The site on the ribonuclease VapC posed a mixed chemical problem. Its helices placed aromatic and aliphatic side chains beside lysine and arginine, with acidic residues nearby, so a binder had to cover nonpolar surface while accommodating charges of both signs.

Target sequence: MLTDSVSVLADTSGVLALLDKSDPAHEAAKTYLQTLIVPSTILCEVDYLASKRFGSLSARRFLASLISGRVALLNAELRDLELTYQLMERYADAEIGFVDASLIALAEHHGIRRVLTLDRRHFHFVAAPSLGYLELLP

Starting nanobody: QVQLVESGGGLVQSGDSLRLSCTASGRTSSINLMGWYRQAPGKRRELVADILNRGLPYYADSVKGRFTISRDNTKDTVYLQMNSLKPEDTAVYYCNAANVYTRVEYWGKGTQVTVSS

In silico complex, binder last:
Amino acid sequence: MLTDSVSVLADTSGVLALLDKSDPAHEAAKTYLQTLIVPSTILCEVDYLASKRFGSLSARRFLASLISGRVALLNAELRDLELTYQLMERYADAEIGFVDASLIALAEHHGIRRVLTLDRRHFHFVAAPSLGYLELLP
Amino acid sequence: QVQLVESGGGLVQSGDSLRLSCTASGRTSSINLMGWYRQAPGKRRELVADILNRGLPYYADSVKGRFTISRDNTKDTVYLQMNSLKPEDTAVYYCNAANVYTRVEYWGKGTQVTVSS
């Protein structure tokens, strides 16, 4: 299997830390920016929270960074949604939701073992089928 | 179609603690973000803290380290633990609930917090 040891998949909290210079994790999160991949499944959540917490300019700059290619976008496909559903069903007692499960599904299907996140709780209890537990950064 | 009821406000001295609670009722399944705003006399309403149903708390810089937001999804209730209160924390505190995808929001009527020096 070709495991991608360089790329880092972002969850919502990781992106928000990058957008907020006052976040204690901001500088650490920035060290992964060159290899960061943003799943399409977090876009609506990031947009709303960035707008509400940091203002609309911050939300627009995030979108611009994806459009320009400075931060890579990874689209979810139907096979990713199938695994997402299976993970949500398998880990229903942990109350894993669509966004977290989709991130794990994308990680599994693309061999990406590393996740930029400030919210580690669900990632300690849910493993990708082949990859196992993901490495949580920063 | 969602009602928010705040409780826990009051008059306290500088350095004291208070715990606010807000319970949502009605069609609460559409709510995935809850939080607290405050408005002091002569100032704009400002976000204090919010939290998604799956976690990810956020705090305004002015309250980081002193306030803690938590959520009990089984009771549709959000809590704000306010420690080391200062006179500048004096405000009406409003509960806010939202759906981040549809952008629908609900507001409570507010609860007064007054911190004397």

Numbering runs sequentially along each chain, not by an antibody scheme. All structures and outcomes were computed, and none was confirmed by experiment. Each mutant was made from the incumbent, the best design so far, and compared with it.

## Mutant 1: Tyr58Trp

Tyr58Trp was modeled, and it appeared to impair binding. In CDR2, either ring rested against target Arg53 and Phe54, and binder Arg54 gained contacts with target Asp11 and Thr12. These contacts did not explain the loss. The starting design remained the incumbent.

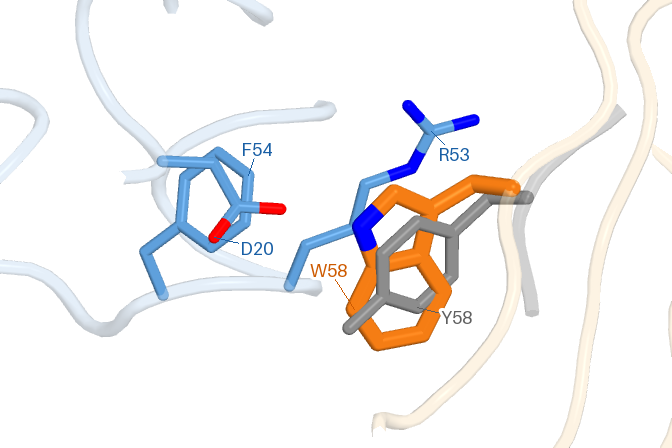
Tyr58Trp with target Asp20, Arg53 and Phe54, showing the old side chain in gray, the new in orange and the target residues in blue. Throughout, dashed lines are the polar contacts of just the one model drawn; the description keeps to bonds found in a majority of the models.

## Mutant 2: Arg54Asp

For Arg54Asp, the predicted outcome was a large gain of affinity. The CDR2 arginine had formed salt bridges with target Glu45 and Asp100. Aspartate gave these up, stayed against target His122 and made a backbone hydrogen bond with target Arg121, though it lay near the like charge of target Asp119. Binder Tyr101 also reached target Glu45, while binder Leu33 and Leu56 lost contacts. A shorter side chain may have suited this spot despite the lost charge pairs. The mutant became the incumbent.

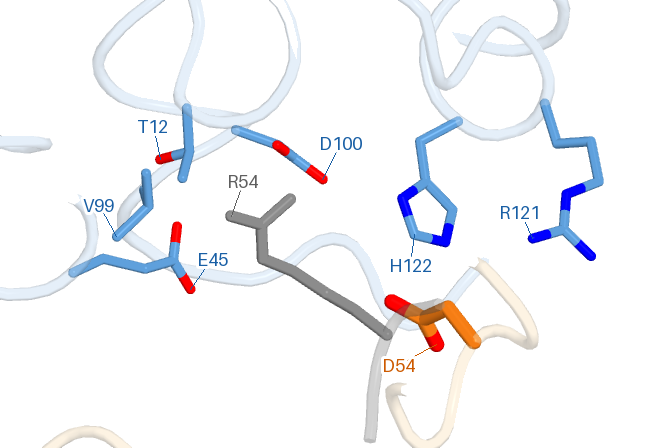
Arg54Asp with target Glu45, Asp100, Arg121 and His122.

## Mutant 3: Leu56Lys

With Leu56Lys in place, predicted binding was weaker than for the incumbent. The CDR2 leucine had only grazed target Ser13, Arg53, Leu118 and Asp119. Lysine lay against Leu118 but formed no salt bridge, perhaps leaving its charge uncompensated. Binder Lys64 also lost its hydrogen bond to the backbone of target Ser22.

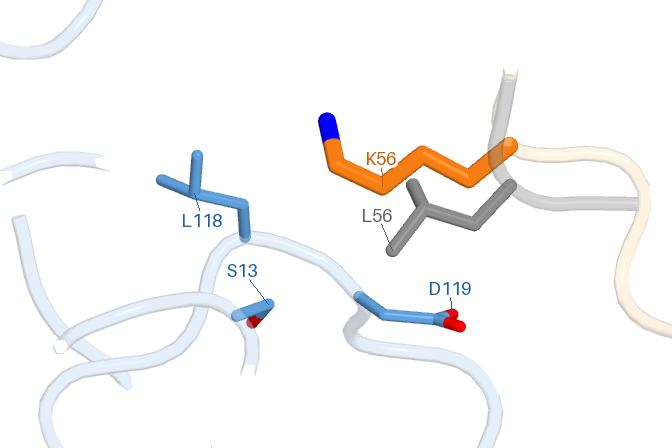
Leu56Lys with target Ser13, Leu118 and Asp119.

## Mutant 4: Glu105Trp

When Glu105Trp was made, computed affinity fell sharply. The CDR3 glutamate had hydrogen-bonded to target Tyr48 and formed a salt bridge with target Lys52. The mutant could not be placed reliably, plausibly because a bulky, neutral indole could not replace that carboxylate.

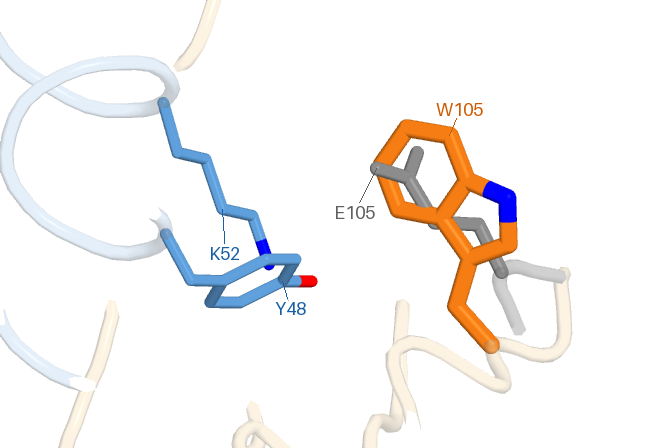
Glu105Trp with target Tyr48 and Lys52.

## Mutant 5: Tyr58Lys

The predicted effect of Tyr58Lys on binding was strongly negative. Tyrosine had covered target Arg53 and Phe54, and no dependable arrangement emerged with lysine. Removing the ring and bringing a positive charge near that arginine could both have hurt.

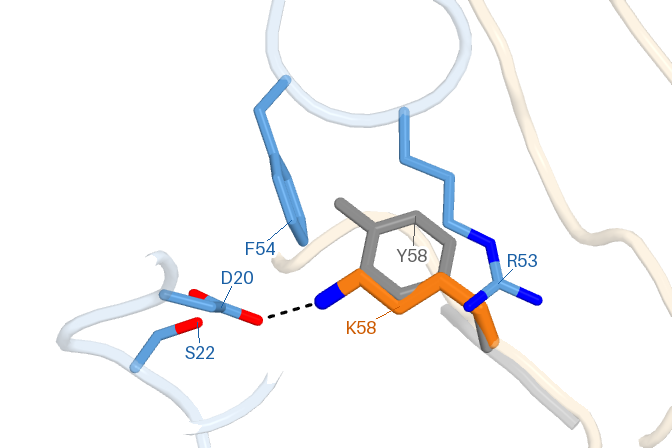
Tyr58Lys with target Asp20, Ser22, Arg53 and Phe54.

## Mutant 6: Tyr58Met

The binder bearing Tyr58Met fell far short of the incumbent in the prediction. Methionine still touched target Arg53 and Phe54, so lost partners were not the explanation. A flexible chain may have been a poor replacement for a flat ring against guanidinium and phenyl groups.

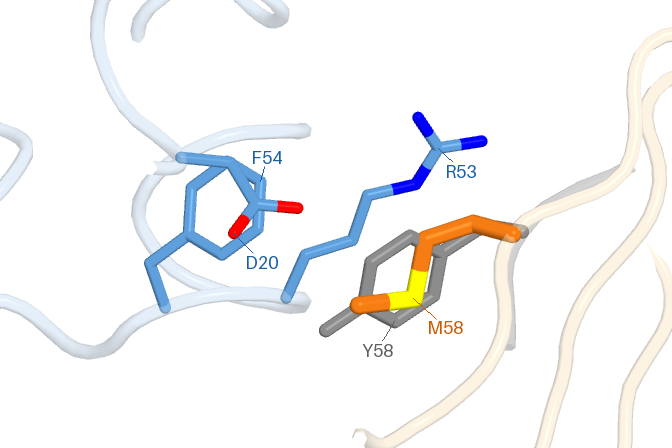
Tyr58Met with target Asp20, Arg53 and Phe54.

## Mutant 7: Asp54Ser

Modeling Asp54Ser suggested enhanced binding. Serine kept the backbone hydrogen bond with target Arg121, left target His122 and hydrogen-bonded to target Asp119, which binder Leu56 now contacted too. Turning repulsion between two carboxylates into a hydrogen bond probably helped. Ser54 was carried forward.

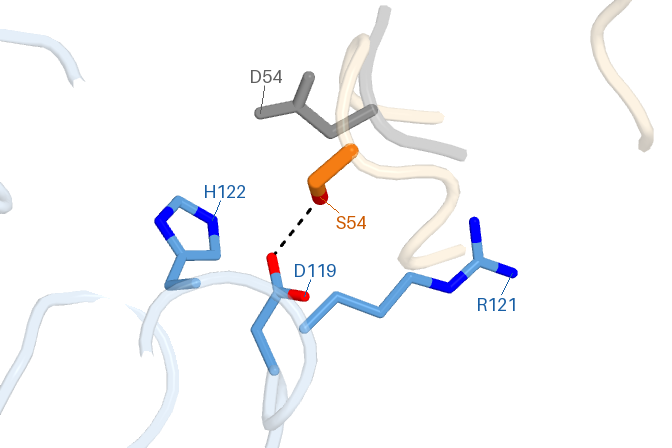
Asp54Ser with target Asp119, Arg121 and His122.

## Mutant 8: Arg103Phe

Arg103Phe returned a predicted loss of affinity. The CDR3 arginine had paired with target Asp47, hydrogen-bonded to the backbone of target Cys44 and leaned on target Tyr48. Phenylalanine kept only the Tyr48 contact, suggesting that the polar interactions mattered.

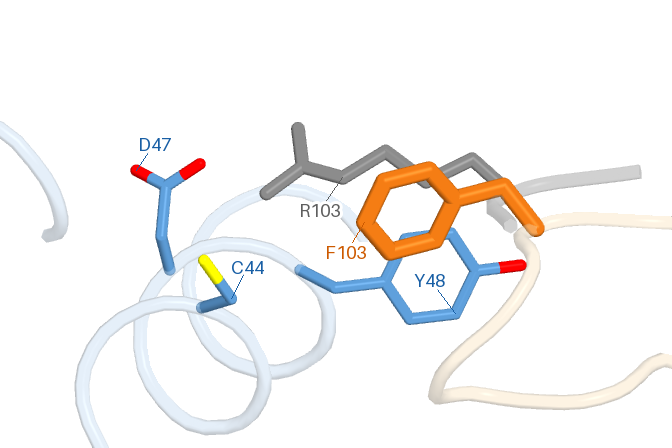
Arg103Phe with target Cys44, Asp47 and Tyr48.

## Mutant 9: Tyr58Glu

With Tyr58Glu, modeled binding was far weaker than the incumbent's, and the binder's placement was uncertain. Glutamate could in principle pair with target Arg53, but apparently could not replace a ring spanning that residue and target Phe54.

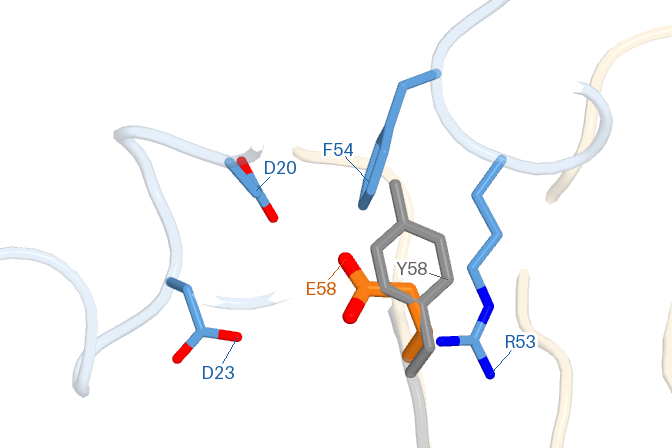
Tyr58Glu with target Asp20, Asp23, Arg53 and Phe54.

## Mutant 10: Leu33Met

After Leu33Met, predicted affinity dropped. This CDR1 position retained its contacts with target Leu49 and Lys52 and added target Tyr48. The wider reach left the decline unexplained, and leucine stayed.

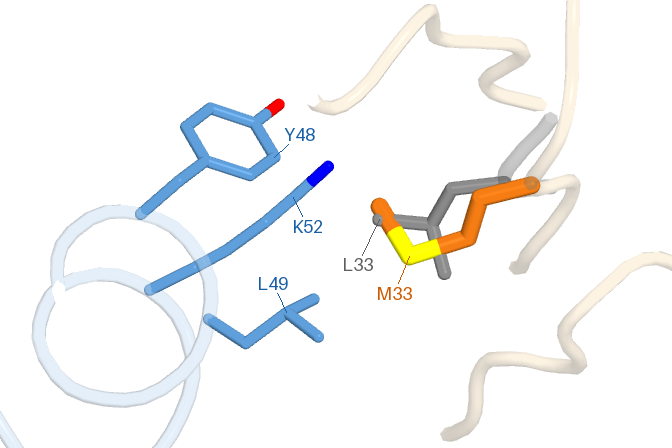
Leu33Met with target Tyr48, Leu49 and Lys52.

## Mutant 11: Tyr58Asp

The computed effect of Tyr58Asp was strongly negative, and no trustworthy complex emerged. Short and charged, aspartate was presumably unable to cover target Arg53 and Phe54 as tyrosine had.

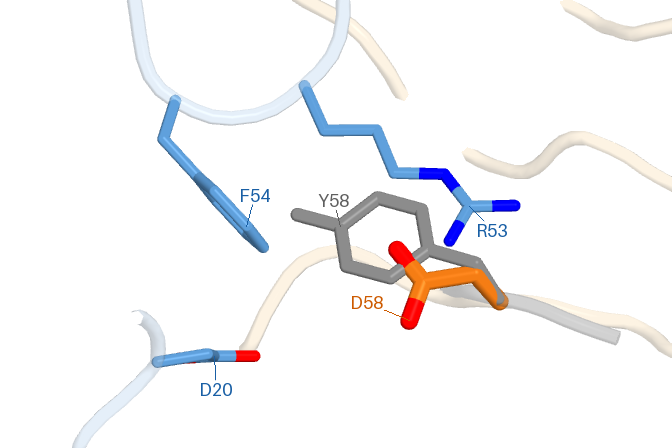
Tyr58Asp with target Asp20, Arg53 and Phe54.

## Mutant 12: Ser54Leu, Tyr58Phe, Arg103Lys

The binder bearing Ser54Leu, Tyr58Phe and Arg103Lys was predicted to underperform the incumbent by a wide margin. Its binding geometry was unresolved. Leucine lacked the hydroxyl for bonding to target Asp119, phenylalanine kept a ring for target Arg53 and Phe54, and lysine kept a charge for target Asp47. No substitution could be blamed individually.

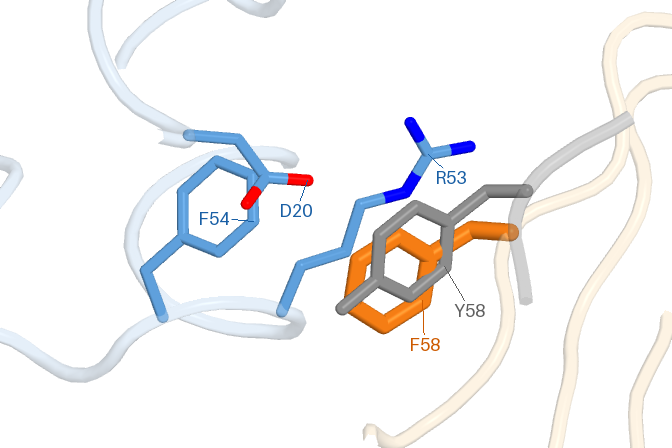
Tyr58Phe with target Asp20, Arg53 and Phe54.

## Mutant 13: Ser54Arg, Tyr58Arg, Tyr101Phe

Ser54Arg, Tyr58Arg and Tyr101Phe were modeled together and appeared to impair binding severely. In CDR3, Tyr101 had touched target Glu45 and Val99 and hydrogen-bonded to the glutamate. The mutant, which had no reliable placement, lacked both that hydroxyl and the ring at binder position 58, and restored the long arginine at 54. Any of these might have contributed.

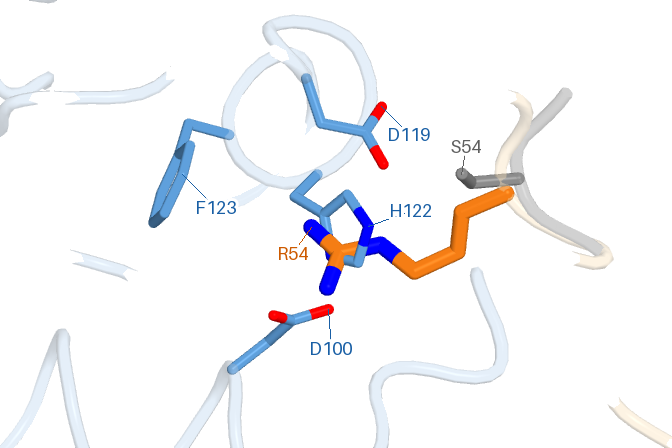
Ser54Arg, laid onto the earlier design's pose, with target Asp100, Asp119, His122 and Phe123.

## Mutant 14: Tyr58Gln

For Tyr58Gln, the prediction was a large loss of affinity, with no well-defined complex. Since glutamine is neutral, unwanted charge alone could not explain the losses at this position. The missing ring against target Arg53 and Phe54 seemed the likelier common cause.

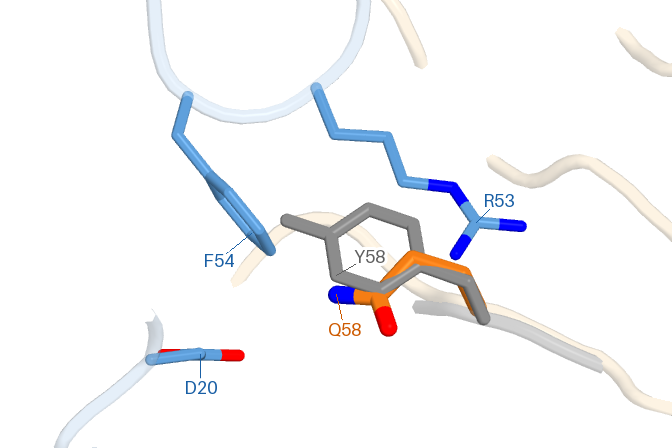
Tyr58Gln with target Asp20, Arg53 and Phe54.

## Mutant 15: Leu56Ile

With Leu56Ile in place, expected binding was much weaker. Leucine had contacted target Leu118 and Asp119, whereas isoleucine reached only the latter. Branching nearer the backbone may have spoiled the fit, even though binder Tyr58 gained a hydrogen bond to the backbone of target Arg53.

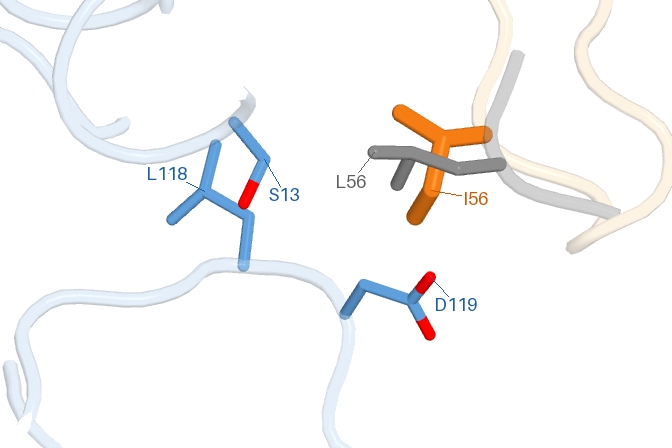
Leu56Ile with target Ser13, Leu118 and Asp119.

## Mutant 16: Leu33Phe, Tyr58Trp, Val100Ile

When Leu33Phe, Tyr58Trp and Val100Ile were made together, predicted affinity climbed. Phe33 kept the contacts with target Leu49 and Lys52. Trp58 stayed against target Arg53 and Phe54 and added a hydrogen bond to target Asp20. In CDR3, Ile100 still met target Tyr48 but traded target Leu49 for Glu45.

Elsewhere, binder Leu47 reached target Lys52 and binder Leu52 reached target Leu49, while binder Leu56 left target Asp119. The larger side chains may have filled the interface better, although this mutant could not separate their contributions. All three were carried forward.

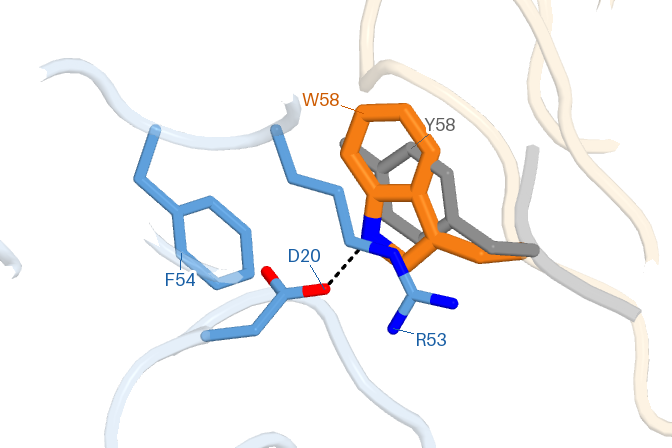
Tyr58Trp with target Asp20, Arg53 and Phe54.

## Mutant 17: Trp58Tyr

The modeled effect of the reversion Trp58Tyr was negative. Tyrosine still covered target Arg53 and Phe54, but hydrogen-bonded to the backbone of Arg53 instead of to target Asp20, and binder Leu47 lost target Lys52. This isolated a benefit of tryptophan, which was retained. Because mutant 1 had shown the opposite preference, that benefit apparently depended on the other substitutions present.

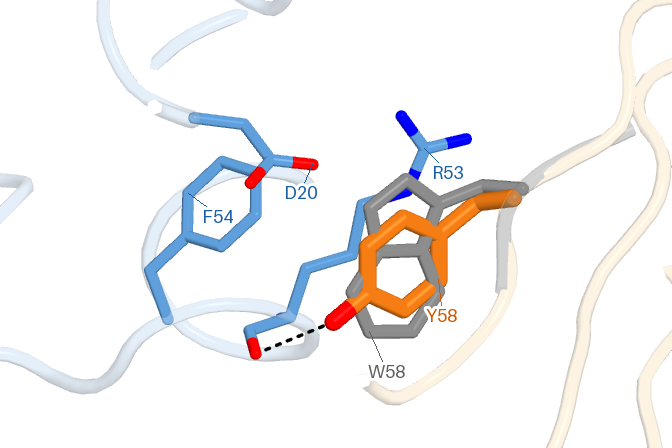
Trp58Tyr with target Asp20, Arg53 and Phe54.

## Mutant 18: Phe33Glu, Leu52Gln, Leu56Ile

The binder bearing Phe33Glu, Leu52Gln and Leu56Ile trailed far behind the incumbent in predicted binding and could not be positioned with confidence. Binder Phe33 and Leu52 had both covered target Leu49, so polar replacements plausibly hurt. However, Leu56Ile had already been damaging alone, and the causes could not be separated.

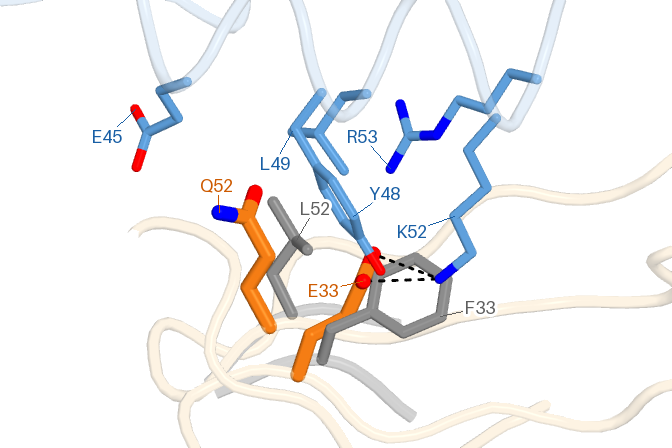
Phe33Glu and Leu52Gln with target Glu45, Tyr48, Leu49, Lys52 and Arg53.

## What the predictions favored

The best design was mutant 16, which differed from the start by Leu33Phe, Arg54Ser, Tyr58Trp and Val100Ile. It had a confidently modeled interface and far better predicted binding than the starting nanobody.

Final sequence: QVQLVESGGGLVQSGDSLRLSCTASGRTSSINFMGWYRQAPGKRRELVADILNSGLPWYADSVKGRFTISRDNTKDTVYLQMNSLKPEDTAVYYCNAANIYTRVEYWGKGTQVTVSS

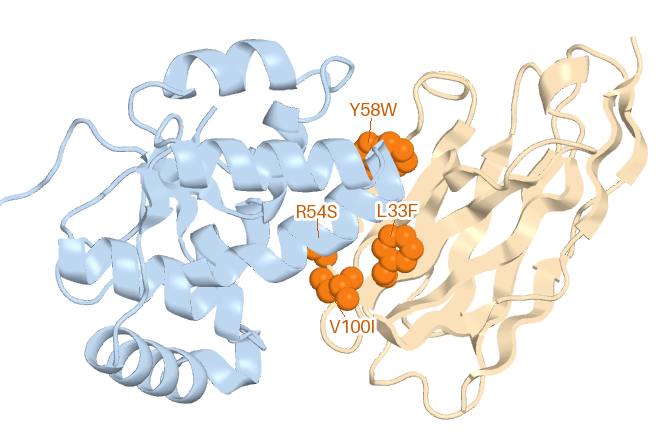
The final complex, with the target pale blue, the binder pale orange and the side chains changed from the start as orange spheres.

The predictions favored an aromatic ring at binder position 58 against target Arg53 and Phe54, with tryptophan preferred where it also reached target Asp20. At binder position 54, small, neutral serine did best, bonding to target Asp119. Nonpolar binder residues covered the target's Leu49 (from positions 33 and 52), Tyr48 (from 100) and Leu118 (from 56).

Polar pairs completed the interface. Binder Arg103 met target Asp47, and binder Glu105 met target Lys52 and Tyr48. Binder Asp50 paired with target Arg53 and binder Tyr101 with target Glu45, though neither was tested alone.

The predictions argued against nonaromatic residues at binder position 58, arginine at 54, lysine or isoleucine at 56, methionine at 33, and trading the salt bridges at 103 and 105 for aromatic bulk.